The target is a voltage-gated potassium channel from Actinomycetes, or possibly a single domain of it. Its site combines hydrophobic and acidic side chains, drawn from helices, loops and a strand.

Target sequence: MTDHILVIGYGDTGRSAVNSVLASQSDARLTVLDIDFLAAVEATANGVAAVVGDGRDRCALDEAAADIADRVIVAVPDDLNAFLITRAVRPLNPDTLIVVVIREPVNHAIFTSDGIVTVHKQQPPDDRQT

The binder is an antibody Fv, which starts as: VH: EVQLVESGGGLVQPGGSLRLSCAASGFTFSDFYMHWVRQAPGKGLEWVAVINPNSGTTAYADSVKGRFTISADTSKNTAYLQMNSLRAEDTAVYYCARNEYKSPPYFDYWGQGTLVTVSS VL: DIQMTQSPSSLSASVGDRVTITCRASQDIRSRLAWYQQKPGKAPKLLIYSASSLQSGVPSRFSGSGSGTDFTLTISSLQPEDFATYYCQQYKAHPFTFGQGTKVEIK

This is the structural model for those sequences.
């Protein structure tokens, strides 16, 4: 059984998340959702399925198959928009694990719902690498 | 008032090079993708290239890939199209056009165009 | 590439006529379609986006409809200033492509 992983936001953070998933779960099925169509073109050029759309929009989430995702990674650069995305995803997929990459550590407090885990963007690997 | 003003068109021989400019004003340049769209004399419209001026990310039509380079200078609110290895079929009016970053890629404003003629 | 086919290629109509122009996509583009008007010697002007949404400043006699593969631009009462060529454009997938155009001539 292949995990289906949806990454919302394909900026620097989203690209890092995609790379981390591929390194740890090389057989995972990845889909990227980004409002920037050039990001989707880049993801597709890197061999990753991509959908252009707003992660807060029901139609975009449906096109990205959010309802069947085993994990959703929210990697958008704005923590308020990340919160709104979690609110849009949850009705479509009550059971999925939602991982939110937050920019401001204090904002973890707004992500208190069950099944949401926050990760700070400034949380580097132990060896202070790229 | 939104303005897009193309310049740099002219007559050039096959194999030659030309650089087009698109000077923008009346809007926040960083909120928009900048595109080039061309129209051969008496013909329809063909999309050529796009740049996100913030990230520098680009995409090109297959017909120009490897020959044309789109760029932008956000400090001058200007997009550029560097055209190399020009061919007769590149003869067209070249328009710059914008599309808002958070909107799908339809073009809500176009410049007046600049004519490029490739002829020996 | 998604091909866009417009019909008719040209038409002549009288002031006050209802004019309908169609556009067919080679594959499903949902509602990711725009219409443009281009007058001779001028740049194109956006009329309709998202298949049916009227751009600000465009007269209400213009309307768009359709989804999927079949789309229509309608001018409910043709005016002398509507003499132009009309283009559809898909923005579902790169590369963005245009229809070949429909020329509207007014008697």
């Amino acid at each position: 059984m292949t995990d289906h992983i949806l990454v919302i936001g394909y900026g620097d953070t989203g690209r890092s998340a995609v790379n981390s998933v591929l390194a740890s779960q090389s057989d995972a099925r990845l889909t990227v959702l980004d409002i920037d169509f050039l990001a989707a073109v880049e993801a597709t050029a890197n061999g990753v399925a991509a959908v252009v759309g707003d992660g807060r929009d029901r139609c975009a989430l449906d096109e990205a198959a959010a309802d069947i995702a085993d994990r959703v990674i929210v990697a958008v650069p704005d923590d308020l928009n990340a919160f709104l995305i979690t609110r849009a995803v949850r009705p479509l997929n009550p059971d999925t694990l939602i991982v939110v990459v937050i920019r401001e550590p204090v904002n973890h407090a707004i992500f208190t719902s069950d099944g949401i885990v926050t990760v700070h963007k400034q949380q580097p690997p132990d060896d202070r690498q790229t | 008032e939104v303005q897009l003003v193309e310049s740099g068109g002219g007559l050039v021989q096959p194999g030659g090079s030309l650089r087009l400019s698109c000077a923008a004003s009346g809007f926040t340049f960083s909120d928009f993708y900048m595109h080039w769209v061309r129209q051969a004399p008496g013909k329809g419209l063909e999309w050529v290239a796009v740049i996100n001026p913030n990230s520098g990310t680009t995409a090109y039509a297959d017909s120009v890939k490897g020959r044309f380079t789109i760029s932008a200078d956000t400090s001058k609110n200007t997009a550029y199209l560097q055209m190399n290895s020009l061919r007769a079929e590149d003869t067209a009016v070249y328009y710059c056009a914008r599309n808002e970053y958070k909107s799908p890629p339809y073009f809500d404003y176009w410049g007046q165009g600049t004519l490029v003629t490739v002829s020996s | 590439d998604i091909q866009m086919t417009q019909s008719p290629s040209s038409l002549s109509a009288s002031v006050g006529d209802r004019v309908t122009i169609t556009c067919r996509a080679s594959q499903d583009i949902r509602s990711r379609l725009a219409w443009y008007q281009q007058k001779p010697g001028k740049a194109p002007k956006l009329l309709i986006y998202s298949a049916s949404s009227l751009q600000s400043g465009v007269p209400s006699r213009f309307s768009g409809s359709g989804s999927g593969t079949d789309f229509t631009l309608t001018i409910s009462s043709l005016q002398p200033e509507d003499f132009a060529t009309y283009y559809c454009q898909q923005y579902k997938a790169h590369p963005f492509t245009f229809g070949q155009g429909t020329k509207v001539e007014i008697k």

Residues are numbered sequentially along each chain, not by an antibody scheme. Binder residues are marked heavy-chain or light-chain, and all others belong to the target. Nothing here is measured: the structures and outcomes all come from computational prediction.

At the outset, the target's helical residues F37, L38 and V41 meet heavy-chain Y33, H35, V50, T57 and P105 and light-chain H94 and F96. Heavy-chain Y101 and K102 reach the loop residues D36 and I35, while light-chain R30 and R32 reach E63 and V52. Each design is compared with the parent sequence, meaning the best one so far.

## Light-chain 30

Could R to Y at light-chain position 30 give the binder a tighter predicted hold on the target?

Yes, the modelled hold is tighter. In CDR-L1, the arginine forms a salt bridge with E63, whereas the tyrosine rests against that glutamate. Light-chain R32 pairs with E63 in the new design, so a ring may be more useful here than another positive charge. The substitution is carried forward.

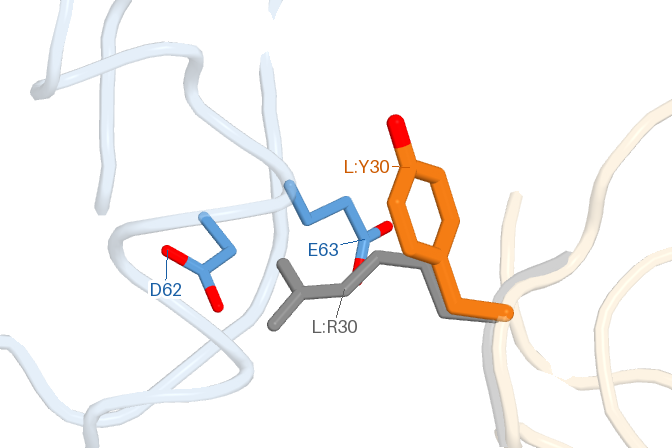
R to Y at light-chain 30 beside D62 and E63, with the old side chain gray, the new one orange and target residues blue. Dashes in these pictures mark polar contacts in a single prediction; the description keeps to bonds found in a majority of the models.

## Heavy-chain 103 and light-chain 32

Do S to T at heavy-chain position 103 and R to K at light-chain position 32 together hurt or help predicted binding?

They help, according to the model. Like the arginine, the CDR-L1 lysine hydrogen-bonds to the V52 backbone and forms a salt bridge with E63. In CDR-H3, the serine grazes I35 and the threonine has no lasting contact. These contacts do not explain the gain, and neither substitution can be credited alone. Both join the parent sequence.

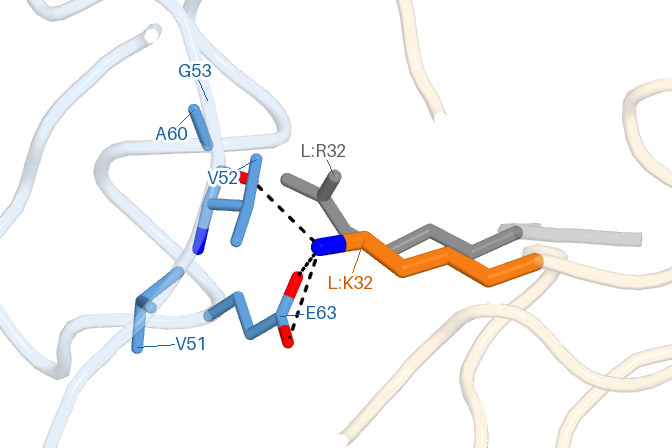
R to K at light-chain 32, with V52, G53 and E63 among the nearby target residues.

## Heavy-chain 50 and 102, light-chain 30

Imagine the parent sequence with V to L at heavy-chain position 50, K to N at heavy-chain position 102 and Y to T at light-chain position 30. How would its affinity compare?

Predicted affinity is far lower. The original residues touch F37, I35 and E63 respectively, so separate parts of the interface change at once. The model cannot place the new binder reliably, which leaves the cause unresolved. The parent sequence stays.

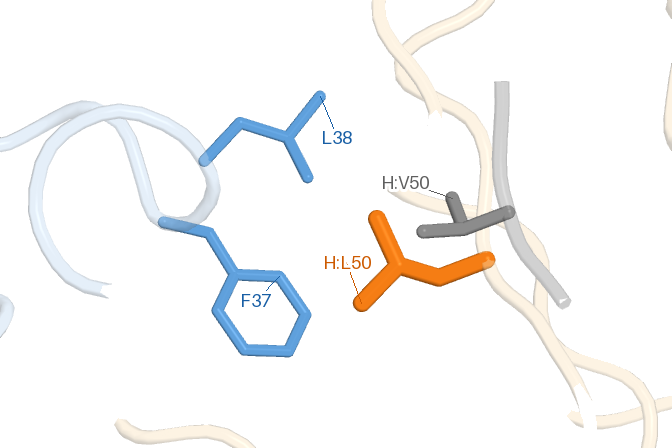
V to L at heavy-chain 50, near F37 and L38.

## Heavy-chain 57

Is it true that T to Y at heavy-chain position 57 would impair recognition of the target?

Yes, recognition is predicted to suffer. Both threonine and tyrosine lie against L38 from CDR-H2, so the contacts give no clear reason. The large ring may simply fit this spot less well than a compact side chain. The threonine is retained.

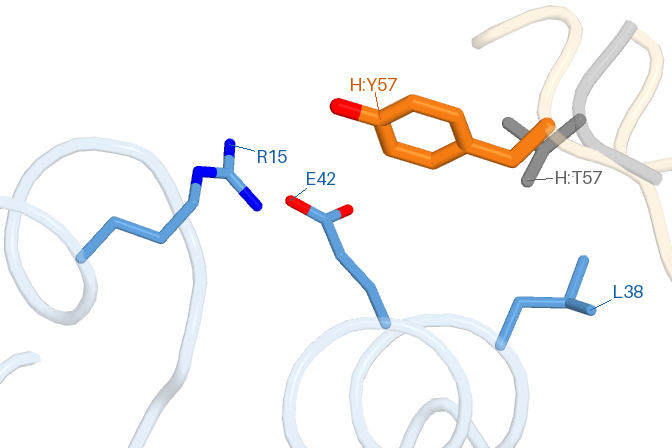
T to Y at heavy-chain 57, with R15, L38 and E42.

## Heavy-chain 33, 57 and 105

How does predicted affinity respond to three heavy-chain substitutions, Y to E at position 33, T to V at position 57 and P to L at position 105?

It falls steeply. In the parent sequence, the CDR-H1 tyrosine hydrogen-bonds to D36 and covers F37 and L38, while the threonine meets L38 and the proline meets F37. No dependable arrangement emerges for the variant. A glutamate beside D36 could be repelled, but the other changes may also contribute. None is kept.

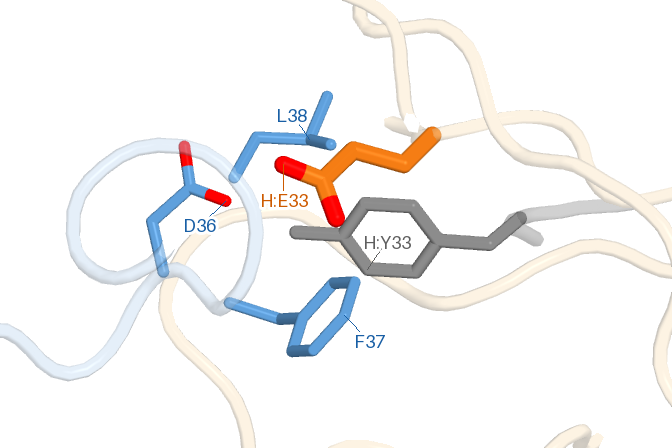
Y to E at heavy-chain 33, facing D36, F37 and L38.

## Heavy-chain 33 and 50

Could Y to L at heavy-chain position 33, with V to I at heavy-chain position 50, tighten the predicted hold?

No, the modelled hold is much looser. Both original residues contact F37, and the new complex is too uncertain to describe. Keeping these positions nonpolar is apparently not enough, and leucine cannot reproduce the tyrosine's hydrogen bond to D36. The pair is discarded.

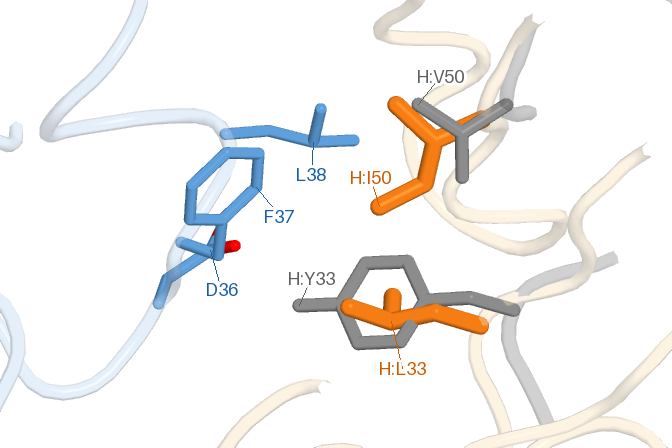
V to I at heavy-chain 50 and Y to L at heavy-chain 33, around D36, F37 and L38.

## Light-chain 30 again

Does Y to A at light-chain position 30 hurt or help predicted binding?

It hurts in the model. Alanine does not maintain the tyrosine's contact with E63. Light-chain K32 also loses its hydrogen bond to the V52 backbone, and light-chain K92 no longer rests on E63. New contacts of heavy-chain Y33 with D36 and heavy-chain V50 with L38 do not compensate. The ring probably steadies this side of the interface, and it stays.

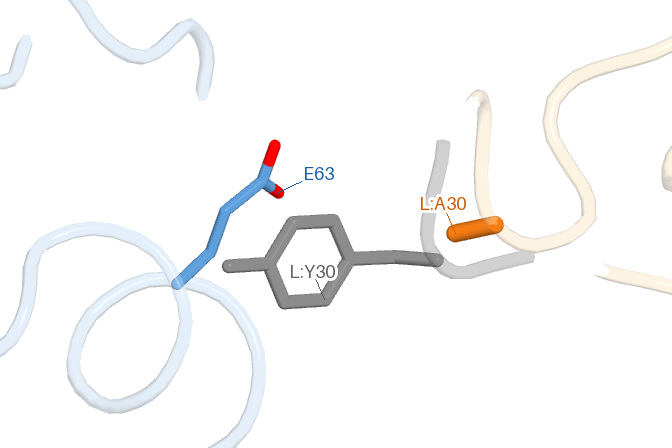
Y to A at light-chain 30, next to E63.

## Heavy-chain 33

Suppose the only change is Y to L at heavy-chain position 33. How would affinity compare with that of the parent sequence?

Computed affinity is much lower, and the binder's placement becomes uncertain. This substitution alone is therefore enough to account for the drop seen when it accompanies isoleucine at heavy-chain 50. In these surroundings, a shorter, branched side chain seems unable to stand in for the tyrosine against D36, F37 and L38. It is not adopted.

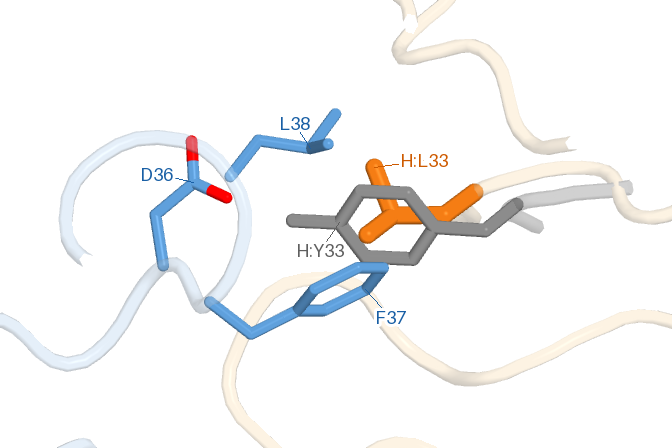
Y to L at heavy-chain 33, with D36, F37 and L38.

## Heavy-chain 58

Would T to F at heavy-chain position 58 impair recognition?

No, predicted recognition stays about the same. Either side chain only brushes L38 from CDR-H2, so the added ring appears to find little surface to cover. The parent sequence is unchanged.

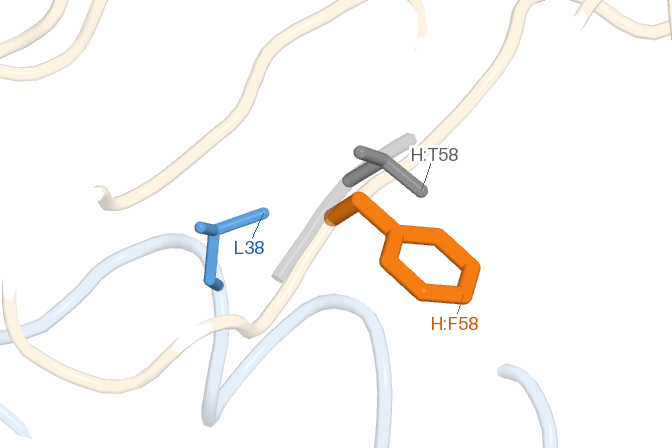
T to F at heavy-chain 58, near L38.

## Light-chain 96

What happens to predicted affinity with F to W at light-chain position 96?

Predicted affinity rises. The CDR-L3 phenylalanine contacts F37, and tryptophan keeps that contact while extending to V41. Its broader ring system probably buries more of the helix's hydrophobic face. This design becomes the parent sequence.

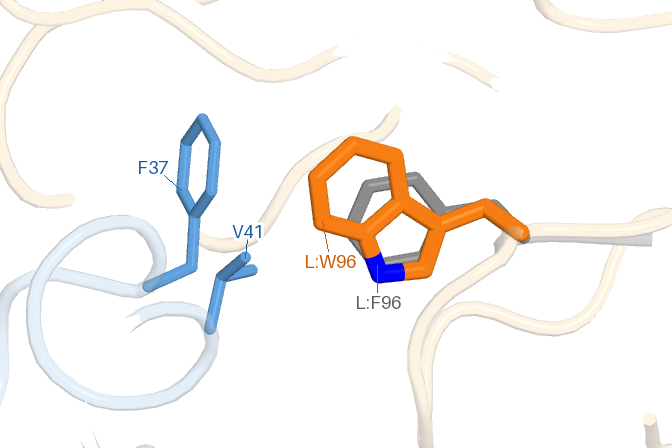
F to W at light-chain 96, beside F37 and V41.

## Heavy-chain 59 and light-chain 32

Might A to V at heavy-chain position 59 and K to R at light-chain position 32 give a tighter predicted hold?

No, the modelled hold stays similar. In CDR-H2, valine sits against L38 and V41, which alanine only skims. The arginine preserves the lysine's bonds to the V52 backbone and E63. Both changes could be neutral, or a gain from one could offset a loss from the other. Neither is carried forward.

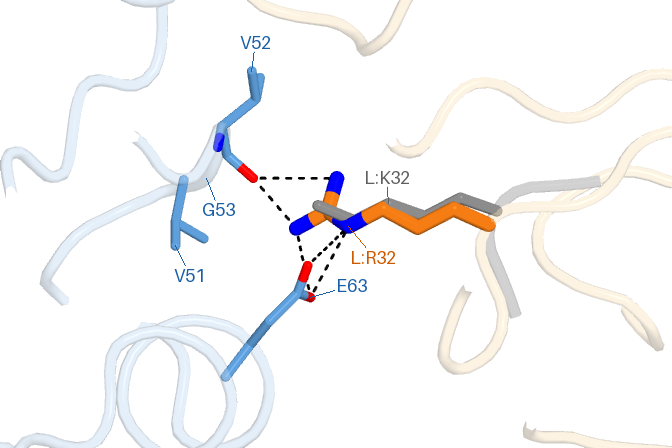
K to R at light-chain 32, with V51, V52, G53 and E63.

## Heavy-chain 103

Does T to L at heavy-chain position 103 help or hurt predicted binding?

Neither, as far as the model shows. Threonine and leucine both make only glancing contact with F37, so the extra hydrophobic bulk likely goes unused. Heavy-chain N99 gains a contact with F37, without evident benefit. Threonine remains.

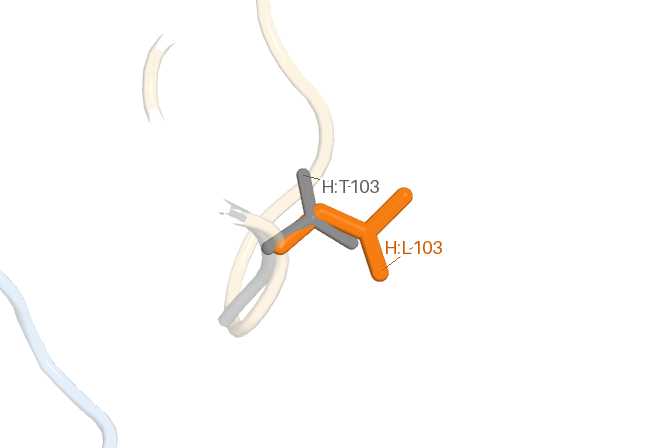
T to L at heavy-chain 103, with no target residue close enough to be drawn.

## Heavy-chain 33 again

Picture a version that differs from the parent sequence only by Y to R at heavy-chain position 33. How would its affinity compare?

It is predicted to be far lower. Arginine might be expected to pair with D36, but the model finds no trustworthy complex. Charge complementarity alone does not seem to replace the tyrosine's fit over D36, F37 and L38. The parent sequence stands.

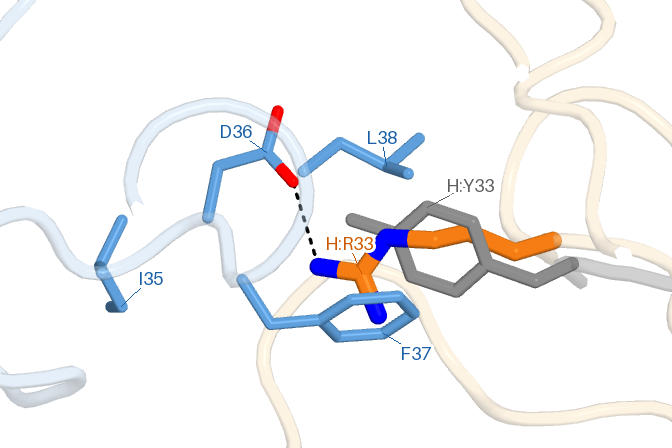
Y to R at heavy-chain 33, near I35, D36, F37 and L38.

## Heavy-chain 33, 101 and 104

Would Y to R at position 33, Y to D at position 101 and P to M at position 104, all heavy-chain substitutions, impair recognition?

No, predicted recognition improves. The arginine lies against F37 and L38 without the tyrosine's hydrogen bond to D36. The aspartate just reaches F37, where its predecessor has no stable contact, and neither proline nor methionine engages the target. Elsewhere in CDR-H3, heavy-chain N99 now meets F37, while heavy-chain K102 touches D36 and forms a backbone-to-backbone hydrogen bond with F37.

Since the arginine alone is strongly unfavorable in the model, one or both CDR-H3 substitutions must change its context, perhaps by reshaping the loop. All three are kept.

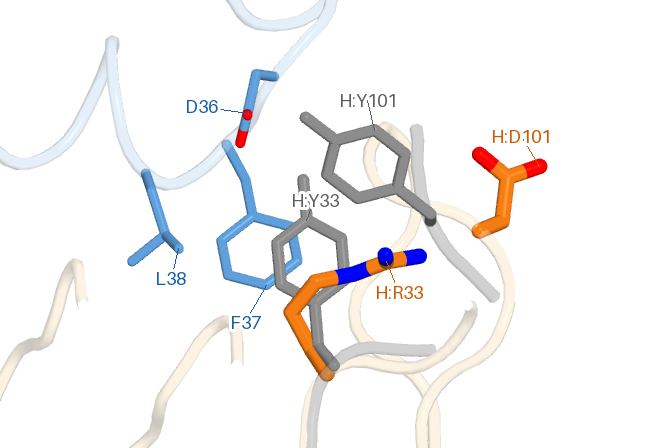
Y to R at heavy-chain 33 and Y to D at heavy-chain 101, with D36, F37 and L38.

## What does this target want from a binder?

That last design is the best overall, with a confidently modelled interface and far better predicted binding than the starting antibody.

Final sequence: VH: EVQLVESGGGLVQPGGSLRLSCAASGFTFSDFRMHWVRQAPGKGLEWVAVINPNSGTTAYADSVKGRFTISADTSKNTAYLQMNSLRAEDTAVYYCARNEDKTMPYFDYWGQGTLVTVSS VL: DIQMTQSPSSLSASVGDRVTITCRASQDIYSKLAWYQQKPGKAPKLLIYSASSLQSGVPSRFSGSGSGTDFTLTISSLQPEDFATYYCQQYKAHPWTFGQGTKVEIK

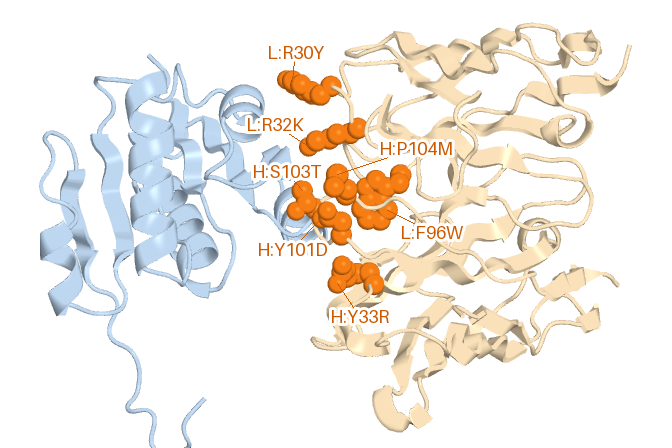
The whole final complex, with the target pale blue, the binder pale orange and the side chains that differ from the start as orange spheres.

The predictions favor close enclosure of F37, here by heavy-chain R33, H35, V50, N99 and P105 and light-chain W96. They favor a broad aromatic at light-chain 96 that also reaches V41, and compact threonine over tyrosine at heavy-chain 57 beside L38.

Around E63, they favor tyrosine at light-chain 30, with positive side chains at light-chain 32 and 92 supplying salt bridges. Target backbone offers further anchors: V52 for light-chain K32, F37 for heavy-chain K102 and, in the final complex, I35 for heavy-chain T103.

Extra bulk at heavy-chain 58 or 103 brings no predicted gain. The changes to avoid are stripping light-chain 30 down to alanine and swapping heavy-chain Y33 for leucine or arginine in isolation. Arginine is favored there only alongside the altered CDR-H3, so that position and loop are best designed together.